Substitutions in a minibinder against an XVIPCD domain-containing protein

The starting design is a helical minibinder of 68 residues that rests its second and third helices against its target, an XVIPCD domain-containing protein from an unclassified Luteibacter. Every structure and binding effect described here is computed, not measured.

Target sequence: MAAIDQQKHVDATRQIPPALRLDDKRHPDHAMFTQALDGVHRIDARHGRTPDQQSSQFAGSLTAEARTQGLSRIDQVVLSEDAARAYAVQGDLNSPLKKIAEVETQKAVSTPLEQSSATALQAPAQDEAQKQPTRQPQGPATPGLS

Starting binder: SDELSEEELREARRVFERRLGPRATPEAWREFMRMYRDEKRIVGTVERSDIYLMLNYILGELEAAEAQ

Predicted structure:
Amino acid sequence: MAAIDQQKHVDATRQIPPALRLDDKRHPDHAMFTQALDGVHRIDARHGRTPDQQSSQFAGSLTAEARTQGLSRIDQVVLSEDAARAYAVQGDLNSPLKKIAEVETQKAVSTPLEQSSATALQAPAQDEAQKQPTRQPQGPATPGLS
Amino acid sequence: SDELSEEELREARRVFERRLGPRATPEAWREFMRMYRDEKRIVGTVERSDIYLMLNYILGELEAAEAQ
Repeated sequence: MAAIDQQKHVDATRQIPPALRLDDKRHPDHAMFTQALDGVHRIDARHGRTPDQQSSQFAGSLTAEARTQGLSRIDQVVLSEDAARAYAVQGDLNSPLKKIAEVETQKAVSTPLEQSSATALQAPAQDEAQKQPTRQPQGPATPGLS
Repeated sequence: SDELSEEELREARRVFERRLGPRATPEAWREFMRMYRDEKRIVGTVERSDIYLMLNYILGELEAAEAQ
């Protein structure tokens, strides 16, 4: 997909509008979007809410911000205590080694999916960056003895 | 709840420098602060045990890089 409309950083002058959507399997971040959507659906279920367009827009916003912050996957989606913010989480929520991406909930549910899809496409590629931790610490160290 | 007071930063810096010693580089500090702020955003606080987990992880990464 990027090969069709890319060549030049922003090629909106081609016949293809910037409409490759995160819910399209051809979007390079579609897998991450699916992970975000799974997390959003759990939040929907917890609140007795039927998934709808806002759910997809929410997942899209989480995916776009996750790409901007350098996450490579989304393992969980959680809300702040007041639900004003939401977090895409890579790693174990109980681990201090996790990575997160934060969005404002009201903005996230109302941001068009097309906009989030374009933002994700423009995030820097970084699959070759530093290796990420492959092992979690087994038990915590005893901090009081430092 | 995700903002760090000057006192919290000062204490975190003290523990960081004490634990990492000569390896307390600006790069290590940035990585530690990212983990610290992420934990604070999710949990609301950062316990000392979590600080040592973060620092031990960073030390392990540095030791692995030096062994190459």

On binder helix 2, M35 lies against target L97, while D38 touches target I100 and hydrogen bonds to its backbone. Binder E39 meets target P96 and forms a salt bridge with K98. Binder R41 pairs with target E102 and leans on Y87 and I100, and binder I42 nestles among target Y87, L93, K98 and I100. From helix 3, D50, L53 and M54 gather around target P96, Y52 reaches target S146, and Y57 covers target L97 and P133.

Each mutant is made from, and compared with, the best design so far, called the incumbent.

Q: What happens to affinity for the target when R48E is introduced into the binder?

A: Predicted affinity falls. Neither arginine nor glutamate makes a lasting target contact from this helix 3 position. The binder shifts when the charge is reversed, but direct contacts do not explain the loss.

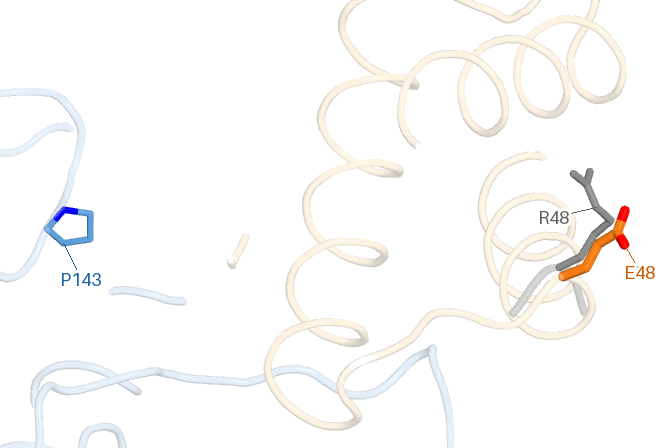
R48E near target P143, with the old side chain in gray, the new one in orange and the target in blue. Each close-up shows one of several predicted models, with close polar atoms joined by dashes; the description keeps to bonds found in a majority of the models.

Q: Does the binder bind the target better with S49I?

A: No, it is predicted to bind far worse. S49, on helix 3, has no steady partner on the target, and the mutant cannot be placed with confidence. A branched, greasy side chain may be hard to accommodate where a small polar one sits.

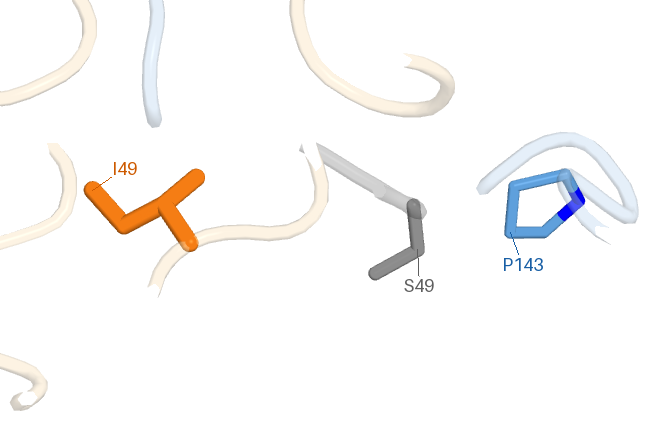
S49I near target P143, with the mutant laid onto the earlier pose.

Q: Could you say whether R18Y is a favourable change for binding the target?

A: No, it is computed to be unfavourable. Position 18 lies on helix 1, and neither side chain keeps in touch with the target. The pose moves, though the contacts offer no reason for the decline.

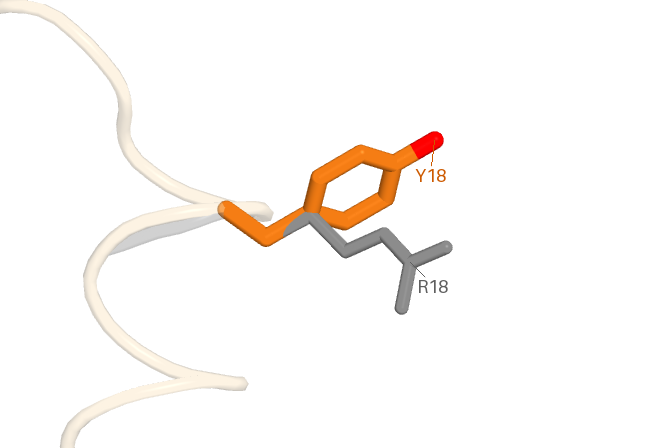
R18Y, with the old binder laid onto the new pose and no target residue close enough to draw.

Q: Is binding to the target preserved, improved, or reduced following R34A?

A: Greatly reduced, by prediction. R34 on helix 2 only grazes target K99, yet with alanine no reliable pose emerges. So faint a contact does not account for so large an effect.

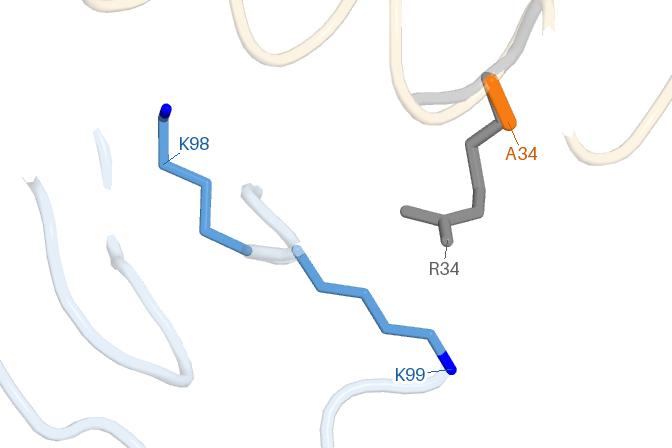
R34A beside target K98 and K99, with the mutant laid onto the earlier pose.

Q: How does Y57M look for binding?

A: Poor; modelled binding deteriorates sharply. Y57 on helix 3 rests against target L97 and P133, whereas the methionine mutant has no convincing placement. A flexible chain probably cannot replace the broad, rigid surface of the ring.

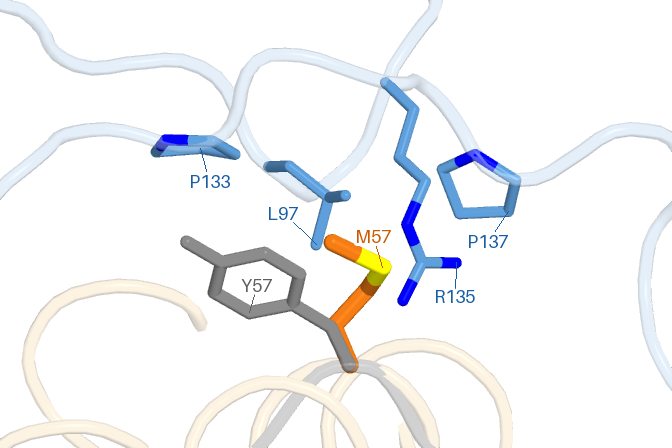
Y57M among target L97, P133, R135 and P137, with the mutant laid onto the earlier pose.

Q: What happens to affinity when the binder carries L53F?

A: Predicted affinity falls steeply. L53 on helix 3 sits against target P96, and with phenylalanine the pose becomes uncertain. Both residues are hydrophobic, so the size or shape of the ring may be the trouble. The starting design is still the incumbent.

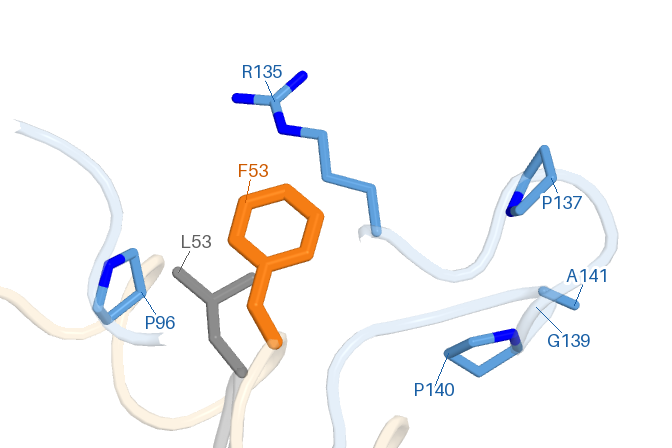
L53F with nearby target residues, including P96, R135 and P137.

Q: Does the binder bind the target better with E39H?

A: Yes, it is predicted to bind better. On helix 2, glutamate touches target P96 and forms a salt bridge with K98. In a shifted pose, histidine keeps P96, hydrogen bonds to K98, and adds both a contact with target N94 and a hydrogen bond to the backbone of S95. Engaging more of this loop seems to outweigh the lost charge pair. The E39H mutant becomes the incumbent.

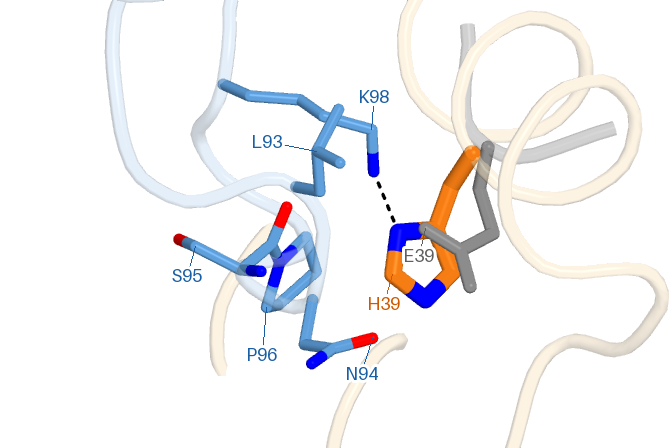
E39H beside target L93, N94, S95, P96 and K98.

Q: Is M35Y a favourable change for binding?

A: No, the prediction is strongly unfavourable. M35 on helix 2 makes a hydrophobic contact with target L97, and tyrosine leaves the binder without a dependable pose. Methionine can bend around a leucine, while a stiff ring may crowd it.

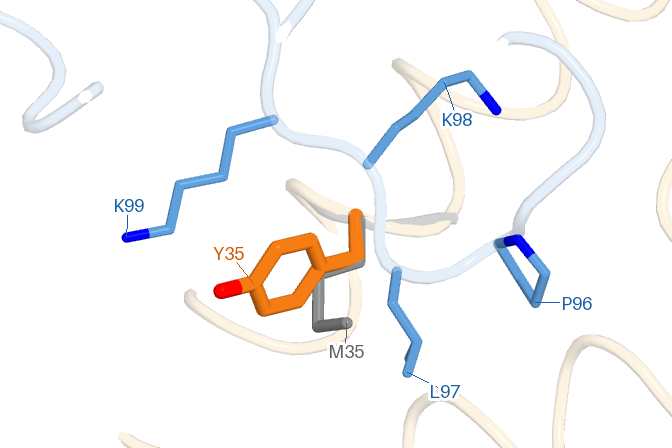
M35Y near target P96, L97, K98 and K99, with the mutant laid onto the earlier pose.

Q: Is binding preserved, improved, or reduced following D50I?

A: Computed binding is much reduced. D50 on helix 3 borders target P96, and the isoleucine mutant finds no clear seat on the target. A greasy residue might seem a natural partner for proline, but this spot may need something smaller or more polar.

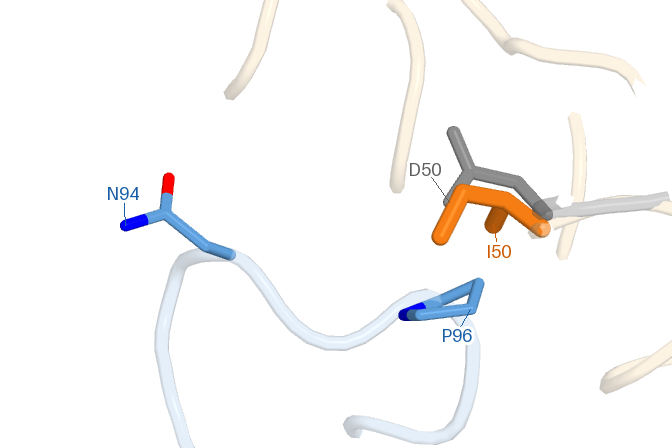
D50I near target N94 and P96, with the mutant laid onto the earlier pose.

Q: How does L53E look for binding?

A: Very promising: predicted binding improves greatly. Leucine reaches only target P96 from helix 3, while glutamate lies against both P96 and L97. Its methylene groups may supply the packing while its charged tip stays in water; no salt bridge appears. The incumbent is now E39H+L53E.

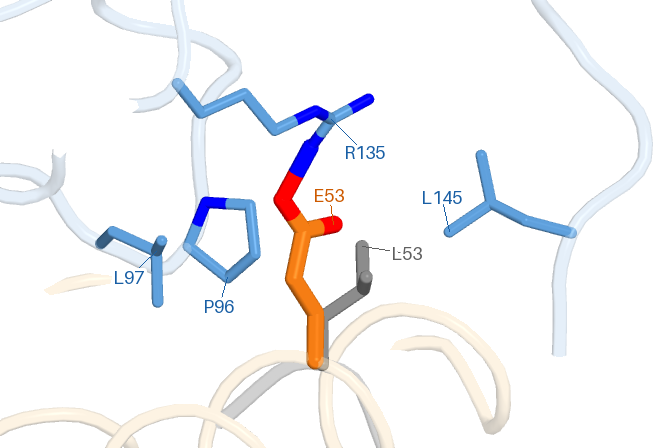
L53E with target P96, L97, R135 and L145, the old binder laid onto the new pose.

Q: What happens to affinity when D38R is introduced?

A: Expected affinity falls a long way. In the incumbent, D38 on helix 2 rests on target I100. Arginine does too, but binder R41 loses its contact with target Y87. A long, positive side chain one turn from R41 may disturb that neighbour.

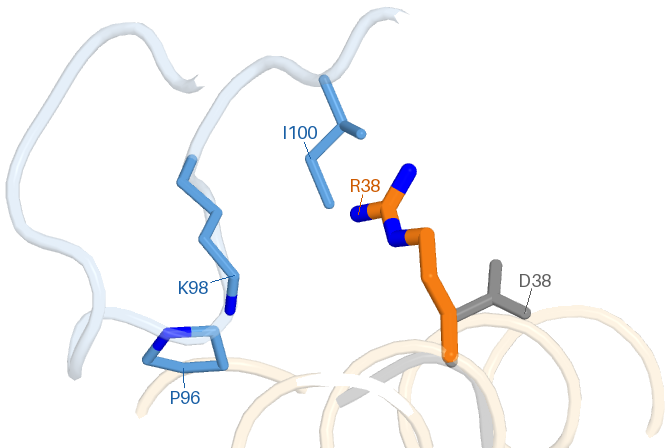
D38R with target P96, K98 and I100, the old binder laid onto the new pose.

Q: Does the binder do better with E63R?

A: No, predicted binding is about the same. This position, late in helix 3, holds no stable target contact with either charge, which may be why the swap is tolerated despite a shift in pose. The substitution is not carried forward.

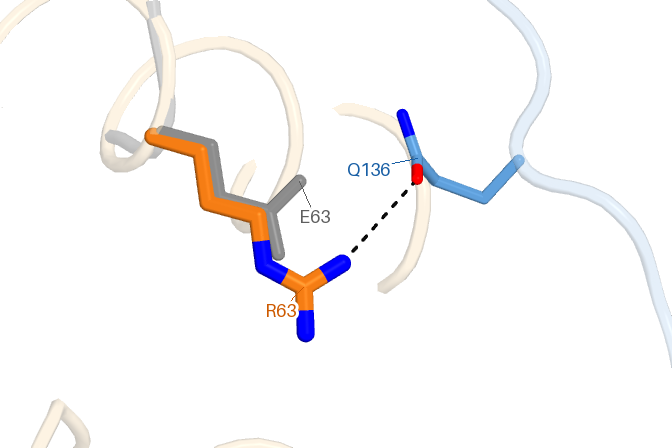
E63R near target Q136, with the old binder laid onto the new pose.

Q: Would you call D38M a favourable change?

A: No, it is modelled as highly unfavourable. Methionine keeps the aspartate's contact with target I100 and adds K98, but the binder shifts and its R41 comes away from target Y87. The local gain apparently fails to make up for the disruption nearby.

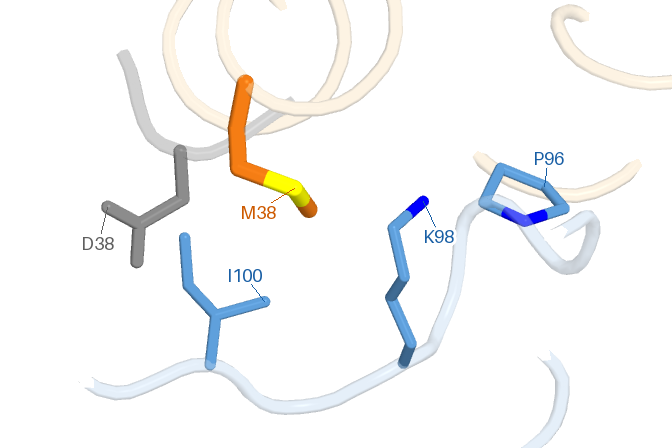
D38M beside target P96, K98 and I100.

Q: Is binding preserved, improved, or reduced following E53D?

A: Heavily reduced, in the prediction. Glutamate spans target P96 and L97, whereas aspartate touches and hydrogen bonds to target N94, with the binder in a different pose. The charge is the same and the chain one carbon shorter, which suggests that reach matters and negative charge alone is not enough.

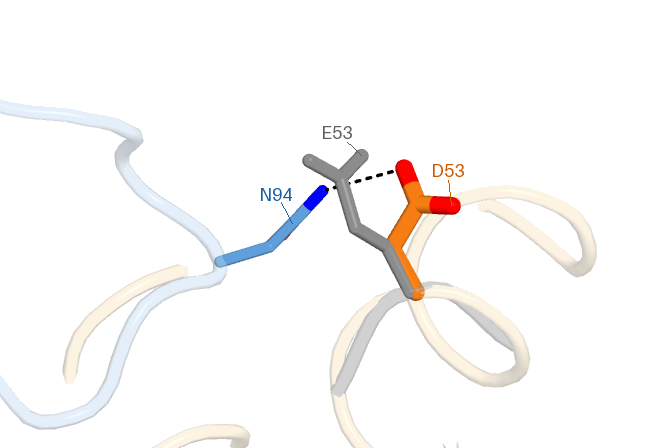
E53D with target N94, the old binder laid onto the new pose.

Q: How does M54V look for binding?

A: Unremarkable, with computed binding essentially unchanged. The pose shifts, but valine meets target P96 from helix 3, as methionine does. A smaller hydrophobic residue appears sufficient here. The incumbent keeps M54.

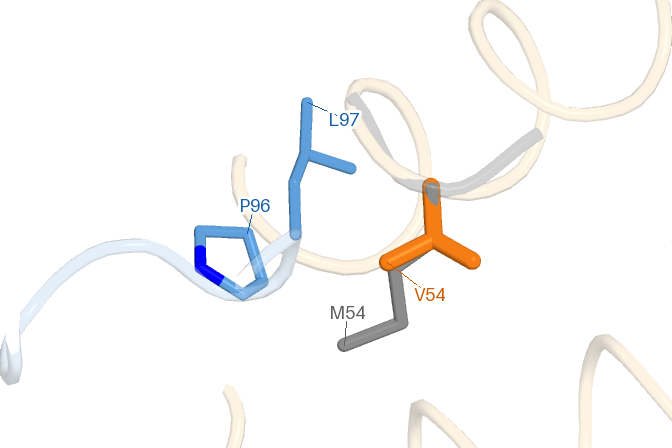
M54V with target P96 and L97, the old binder laid onto the new pose.

Q: What happens to affinity with D38Q?

A: Predicted affinity falls. Glutamine, like aspartate, touches target I100, but the pose moves and binder R41 again parts from target Y87. Polarity alone seems insufficient; the extra length or the missing charge could be responsible.

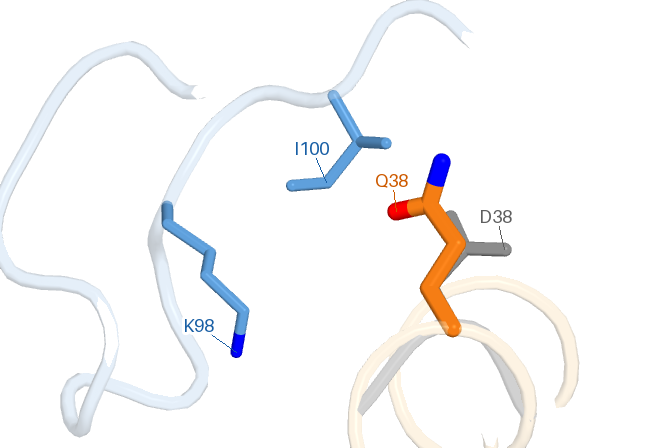
D38Q with target K98 and I100, the old binder laid onto the new pose.

Q: Does the binder bind the target better with D38P?

A: No, it is expected to bind worse. Proline retains the contact with target I100 in a shifted pose, and may strain helix 2. Binder R41 keeps target Y87 this time, so losing that contact cannot explain every decline at position 38. What all the replacements lack is aspartate's short acidic side chain.

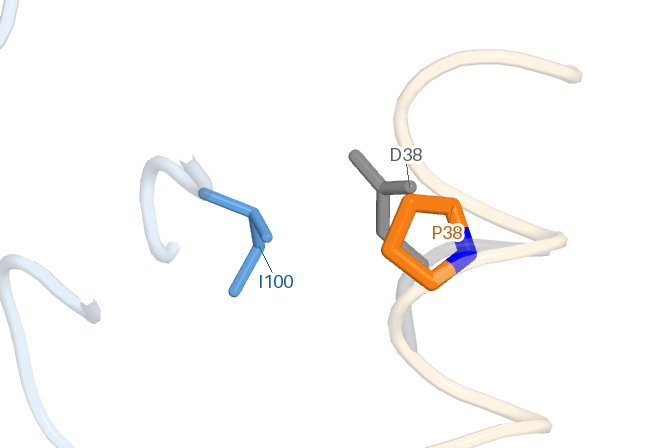
D38P with target I100, the old binder laid onto the new pose.

The best design overall is E39H+L53E, which has a confidently modelled interface and is predicted to bind far better than the start.

Final binder: SDELSEEELREARRVFERRLGPRATPEAWREFMRMYRDHKRIVGTVERSDIYEMLNYILGELEAAEAQ

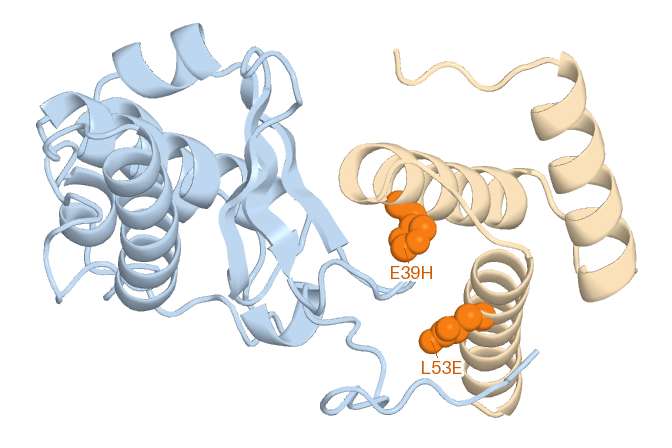
The final complex, with the target in pale blue, the binder in pale orange and the side chains of E39H+L53E as orange spheres.

The predictions favour a binder that surrounds the target loop from N94 to K98. Binder D50, E53 and M54 gather on target P96, while binder M35, E53 and Y57 cover target L97. Histidine does better than glutamate at binder position 39, combining loop packing with a hydrogen bond to target K98. Position 53 prefers glutamate to leucine, phenylalanine or the shorter aspartate, and position 54 accepts either methionine or valine.

On the neighbouring strands, the favoured design sets the short, acidic D38 against target I100, the positive R41 against target Y87 and E102, and the hydrophobic I42 against target Y87 and I100. Positions 41 and 42 are never varied, so their importance is inferred from contacts alone.

The predictions argue against aromatic rings like those tried at binder positions 35 and 53, isoleucine at 49 or 50, trading the Y57 ring for methionine, and replacing D38. They also favour keeping R18, R34 and R48, since a binder residue with little or no target contact is not necessarily free to change.